A minibinder against a Campylobacter phosphopantetheine-binding protein

The surface covered by this binder was a patch of helices and loops on a phosphopantetheine-binding protein from Campylobacter, where hydrophobic side chains lay among acidic ones. The effects described here were computed by comparing predicted complexes, and neither structures nor outcomes were measured.

Target sequence: DFMVNMSDIKTIFSNIGRNDIDENVDDLFEKKIMDSIAIMDLVGAIEDFYGIEIDFDYLEYDNFKNLFTIQNMIESILSNE

Starting binder, 78 residues: EEELSEEEREEKFMNEVKADVFIKRLLKRLQAKGISLDNLDALVKLAIEEAEYHGLPMVSEEFIRQAIKDVKEVMAKQ

Co-folded model of the target and the binder:
Amino acid sequence: DFMVNMSDIKTIFSNIGRNDIDENVDDLFEKKIMDSIAIMDLVGAIEDFYGIEIDFDYLEYDNFKNLFTIQNMIESILSNE
Amino acid sequence: EEELSEEEREEKFMNEVKADVFIKRLLKRLQAKGISLDNLDALVKLAIEEAEYHGLPMVSEEFIRQAIKDVKEVMAKQ
Repeated sequence: DFMVNMSDIKTIFSNIGRNDIDENVDDLFEKKIMDSIAIMDLVGAIEDFYGIEIDFDYLEYDNFKNLFTIQNMIESILSNE
Repeated sequence: EEELSEEEREEKFMNEVKADVFIKRLLKRLQAKGISLDNLDALVKLAIEEAEYHGLPMVSEEFIRQAIKDVKEVMAKQ
């Protein structure tokens, strides 16, 4: 039942210095838009924003493909006990 | 000789992410708790056990050792 705003996800990207990334980017892994270190930084920024710790089981390629899959992942984390 | 499939490349990428996340969290905990880095072998053993608990076989002993040594060097300069 938790809704995750796309604007919050854009804020998270801004917090890691990536204001250039929005929902129009279909695949973050194409053209080396995000490397593994950047994804690690993103994970930390998500955790800081929501005050959570993302279980390693969520760290899957399909969960980080774009802002919509990230949104879905975060909603799953926040609604799952 | 063998090229990695797309699925294998994706898995390798995410294994790097998981290893990086694991180390970042470990170092953060060590720094926050002020844990002594004098007994490197004991710290490495505990870190390996934690990596196994989380099912992270890509987090190697040598990777952990290097990461802890790097933090120790940074902390010694402060």

The binder's first helix lay across target F29, I39, M40, V43, F56, L59 and Y61, with its basic residues reaching target D41, E47, E53 and E60. Each variant was made from the best design so far, called the baseline. Substitution positions always refer to the binder.

The first variant changed K to R at position 18 and R to V at position 25, both in the first helix, and ranked lower. R18 hydrogen-bonded to the target backbone, but V25 kept none of arginine's links to target E47, E53 and I54, and the pose shifted. A short, uncharged side chain probably could not serve that acidic edge. The baseline stood.

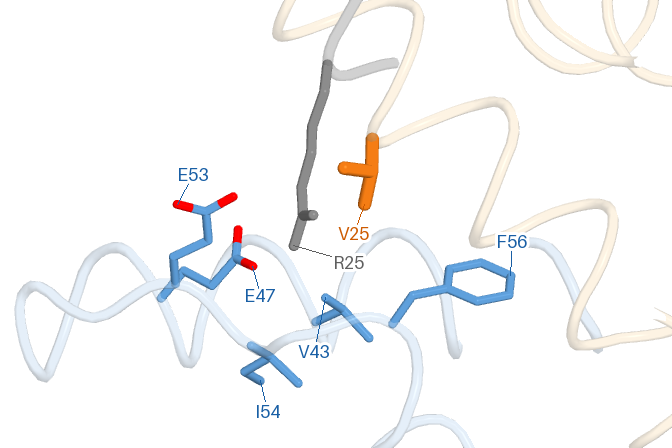
R to V at position 25 near target E47, E53 and I54, with the old side chain gray, the new one orange and target residues blue. Throughout, dashed lines are the polar contacts of just the one model drawn; only those that persist from model to model count as bonds in the text.

With K to R at position 18 alone, computed binding went up. Arginine kept lysine's salt bridge to target E60 and packing on L59, and traded contact with F56 for a hydrogen bond to the L59 backbone. This became the baseline, and it implicated V25 in the preceding loss.

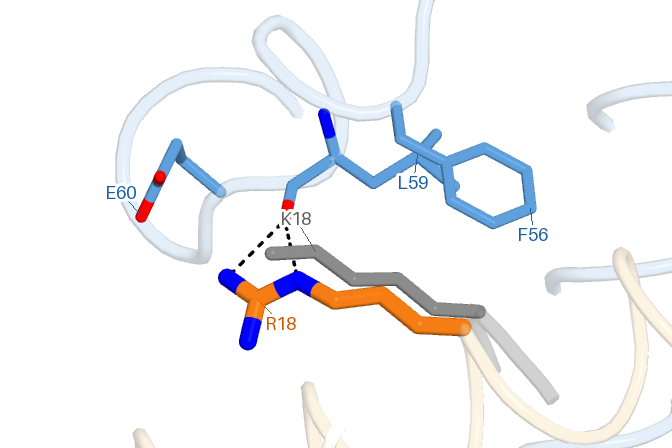
K to R at position 18 beside target F56, L59 and E60.

Changing N to D at position 15 and F to S at position 22 was predicted to diminish binding. Position 15 had no steady target contact either way, and serine still touched target F56. The contacts did not explain the loss, though both new residues are relatively poor helix formers. Neither was kept.

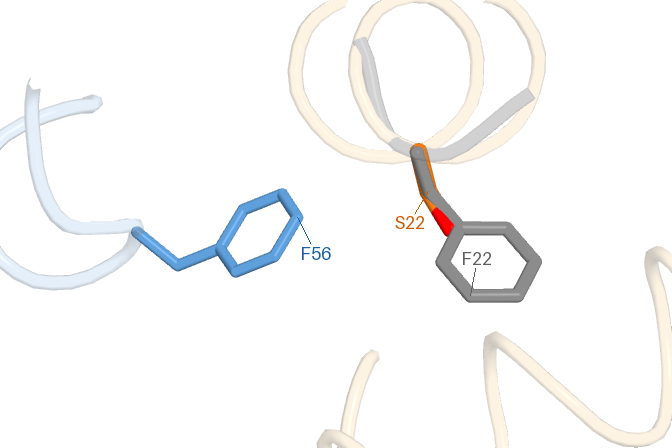
F to S at position 22 beside target F56.

R to I at position 18 left the ranking about the same. Isoleucine packed on target L59 without the salt bridge or hydrogen bond, while a close approach of like charges, binder E11 and target E60, disappeared. These effects may have offset each other. The baseline retained R18.

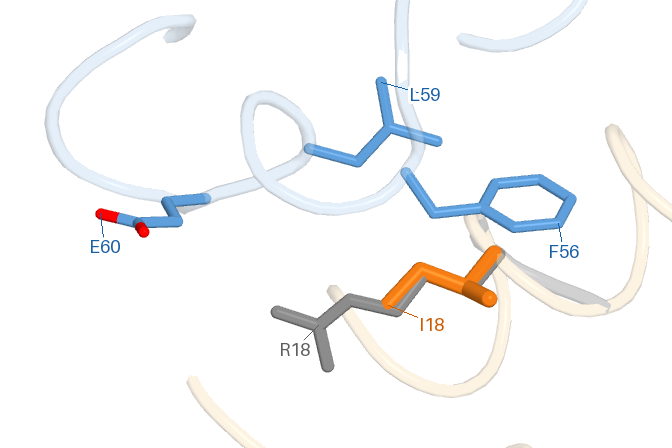
R to I at position 18 beside target F56, L59 and E60.

Predicted binding hardly changed with E to L at position 10, early in the first helix. Glutamate had packed on target Y61, and leucine reached F29 as well. The extra hydrophobic contact brought no evident benefit, and E10 stayed.

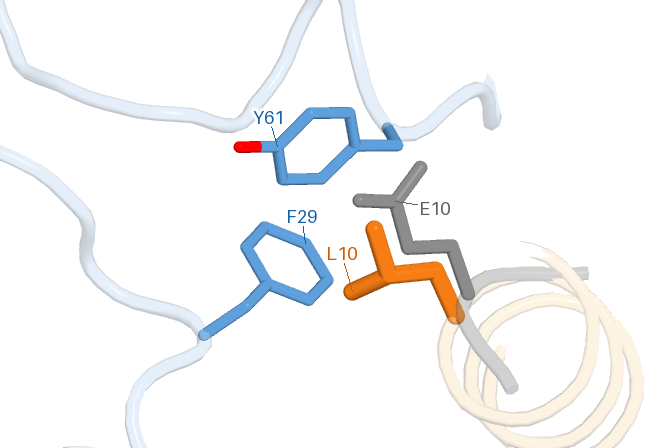
E to L at position 10 beside target F29 and Y61.

V to A at position 21, together with V to K at position 74 in the third helix, made predicted binding far weaker. V21 had nestled among target M40, V43, F56 and L59, whereas alanine only grazed F56. K74 exchanged packing on target M40 for a salt bridge to D41. Underfilling the hydrophobic center was a plausible cause, though not tested alone, and the pair was dropped.

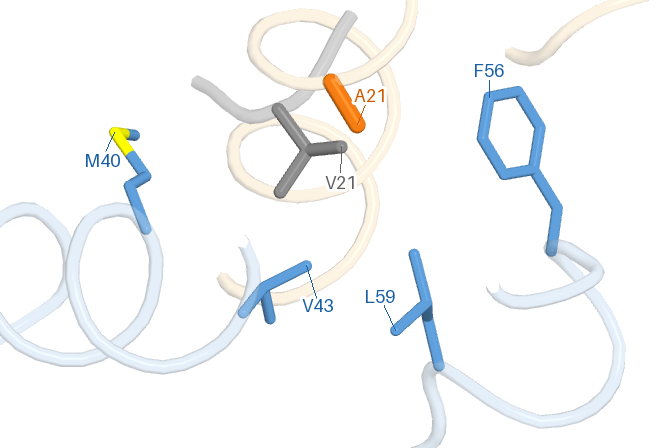
V to A at position 21 among target M40, V43, F56 and L59.

The next variant combined M to Q at position 14, R to Q at position 18 and D to E at position 70, and computed binding went down. Methionine had rested on target L59, E60 and Y61; glutamine lost L59 but hydrogen-bonded to the Y61 backbone. Q18 lacked the salt bridge to target E60, while position 70, in the third helix, still touched I37. Since I18 had managed without that bridge, poorer hydrophobic packing at 14 may have mattered. None was adopted.

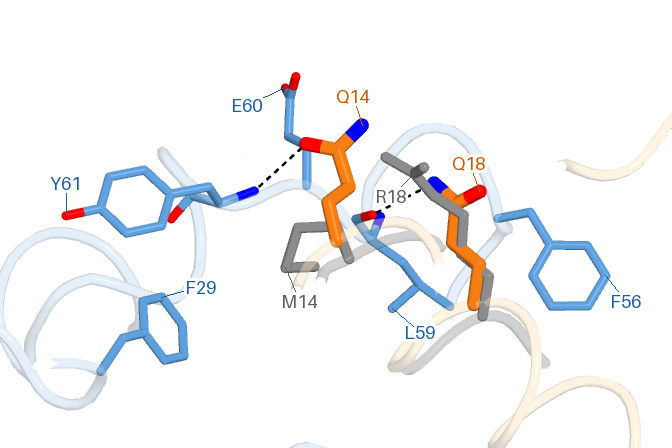
M to Q at position 14 and R to Q at position 18 near target L59, E60 and Y61.

F to L at position 13 with K to A at position 24 ranked about level with the baseline, which was retained. Leucine held target F29 and gained Y61, but gave up phenylalanine's contacts with D35, S36 and I39. Alanine, like lysine, touched target M40. These first-helix sites apparently tolerated smaller side chains, at least together.

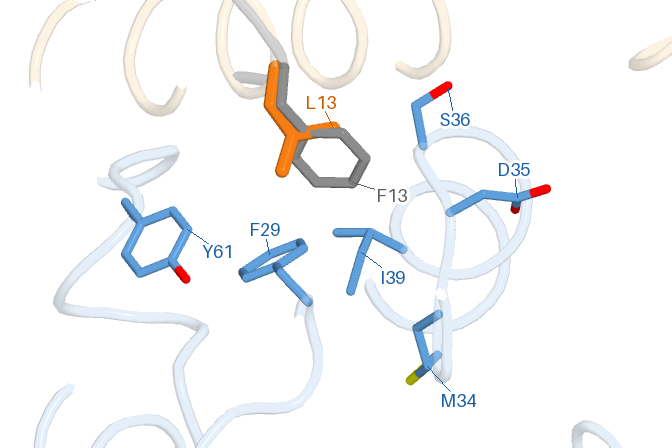
F to L at position 13 near target F29, S36, I39 and Y61.

E to D at position 1 with D to A at position 20 was predicted to boost binding. The terminal residue had no steady target contact. D20 had hydrogen-bonded to target S36 and the I37 backbone, while alanine simply packed on M40. Removing a charge from beside hydrophobic I37 and M40 may have been worth more than those bonds, and alanine also suits a helix. Both substitutions entered the baseline.

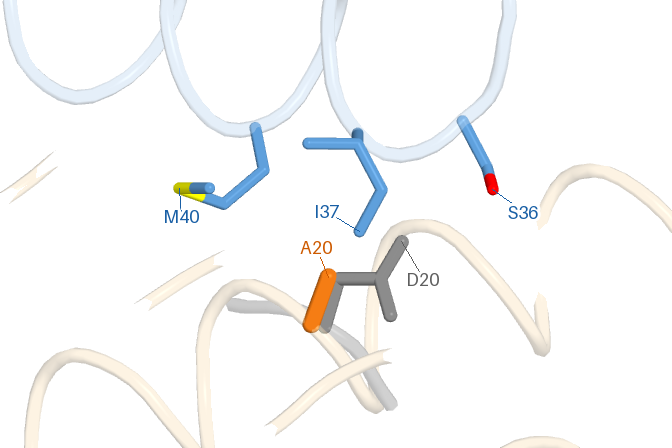
D to A at position 20 beside target S36, I37 and M40.

F to H at position 22 made little difference to computed binding and was set aside. Either ring packed on target F56, suggesting that this contact did not require phenylalanine.

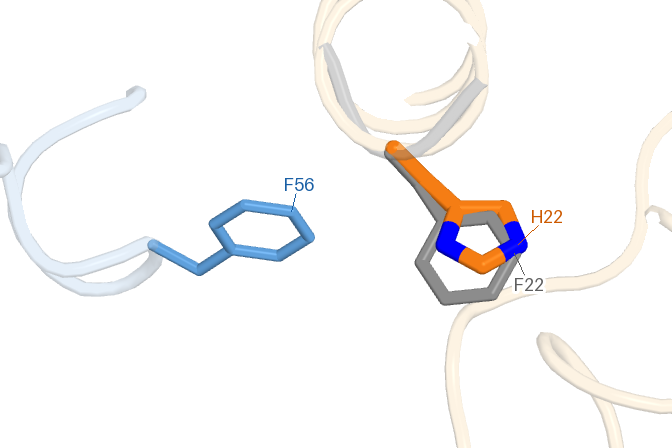
F to H at position 22 beside target F56.

L to V at position 56, in a binder loop, with V to K at position 74 also left predicted binding essentially unchanged. Valine preserved leucine's contact with target F56, and K74 kept M40 while adding a salt bridge to D41. Neither was carried forward, but the tolerance of K74 here pointed further toward A21 in the earlier large loss.

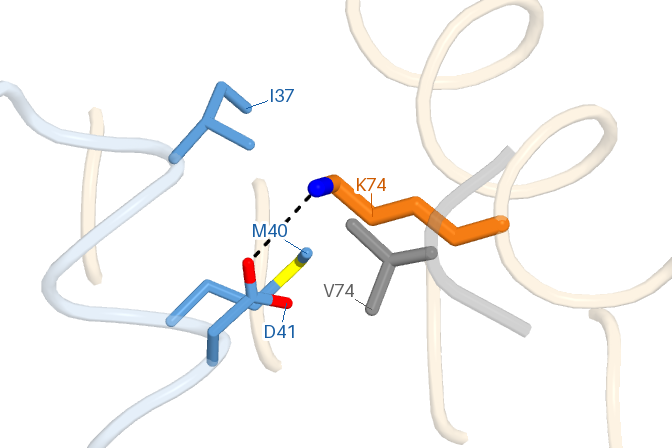
V to K at position 74 near target I37, M40 and D41.

A variant with E to P at position 6, R to K at position 18 and F to A at position 22 ranked higher and became the baseline. Position 6 stayed clear of the target. Lysine gave up the backbone hydrogen bond but regained target F56 and the E60 salt bridge, which R18 had by then lost. A22 still touched target F56, and binder H54 returned to it. Packing around that ring may have improved, though no substitution could be credited individually.

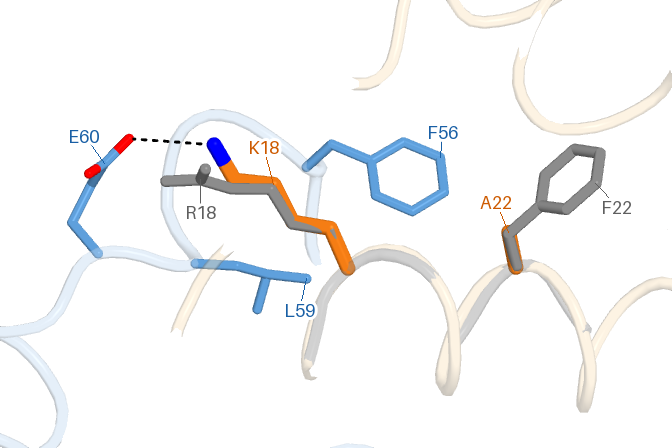
R to K at position 18 and F to A at position 22 near target F56, L59 and E60.

On this baseline, E to L at position 10 again left computed binding about where it was. Leucine once more added target F29 to the Y61 contact, and was not kept.

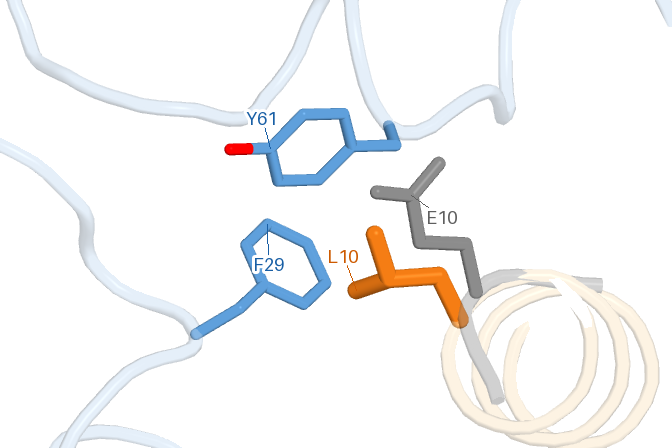
E to L at position 10 near target F29 and Y61.

P to E at position 6 had no appreciable effect on the ranking. Neither residue made steady contact with the target, suggesting that the previous gain came from positions 18 or 22. Proline remained.

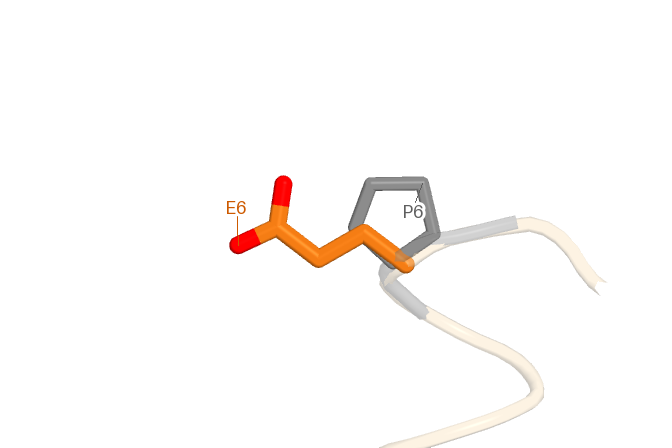
P to E at position 6, with no target residue close enough to be drawn.

With F to L at position 13 and A to D at position 20, the design ranked far lower. Leucine kept target F29 and S36 but lost D35 and I39. Aspartate lay against target M40 without its former hydrogen bonds, and binder V21 lost contact with M40. As L13 had been tolerated before, an uncompensated charge at 20 was the likelier cause, although the two may have interacted. Both were discarded.

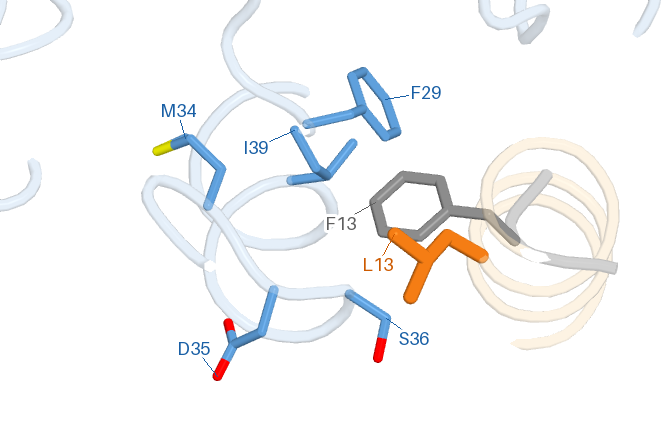
F to L at position 13 near target F29, D35, S36 and I39.

R to I at position 25, A to V at position 67 and D to M at position 70 were together expected to hurt binding greatly. V67 and M70 packed on target I37 from the third helix, but I25 lost the salt bridges to E47 and E53 and the hydrogen bond to the I54 backbone. Added hydrophobic contact apparently could not replace that polar anchor. The baseline held.

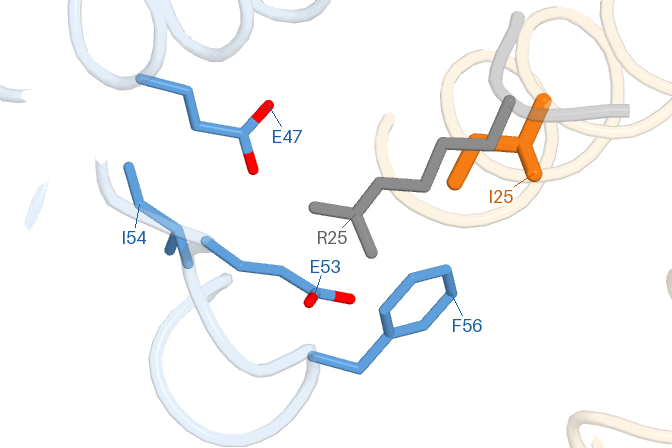
R to I at position 25 near target E47, E53 and I54.

The best design carried D1, P6, A20 and A22, with position 18 back at lysine. It ranked far higher than the start, and its interface was predicted with confidence.

Final sequence: DEELSPEEREEKFMNEVKAAVAIKRLLKRLQAKGISLDNLDALVKLAIEEAEYHGLPMVSEEFIRQAIKDVKEVMAKQ

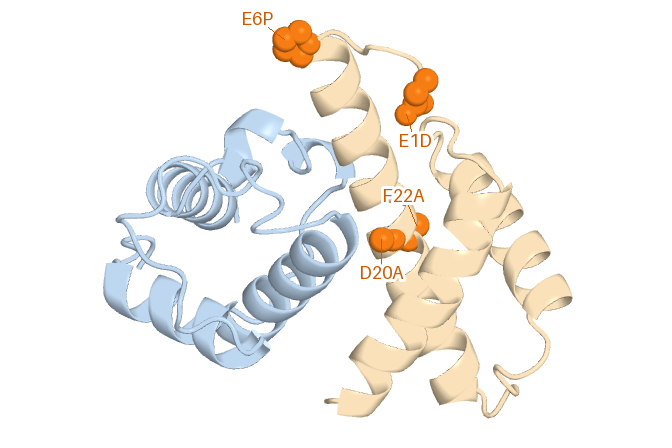
The final complex, with the target pale blue, the binder pale orange and side chains differing from the start as orange spheres.

The predictions favored a helix with a hydrophobic face: V21 filling the space among target M40, V43, F56 and L59, M14 against L59 and Y61, and F13 and V17 by S36 and I39. They favored arginine at 25 for target E47, E53 and I54, and alanine at 20 beside M40. Position 18 accepted lysine, arginine or isoleucine against target L59, depending on context, and alanine sufficed at 22 by F56. Extra contacts from positions 10 and 74 brought no evident gain. The choices to avoid, inferred from combined substitutions, were aspartate at 20, a smaller residue at 21, an aliphatic residue at 25 and, less certainly, glutamine at 14 or serine at 22.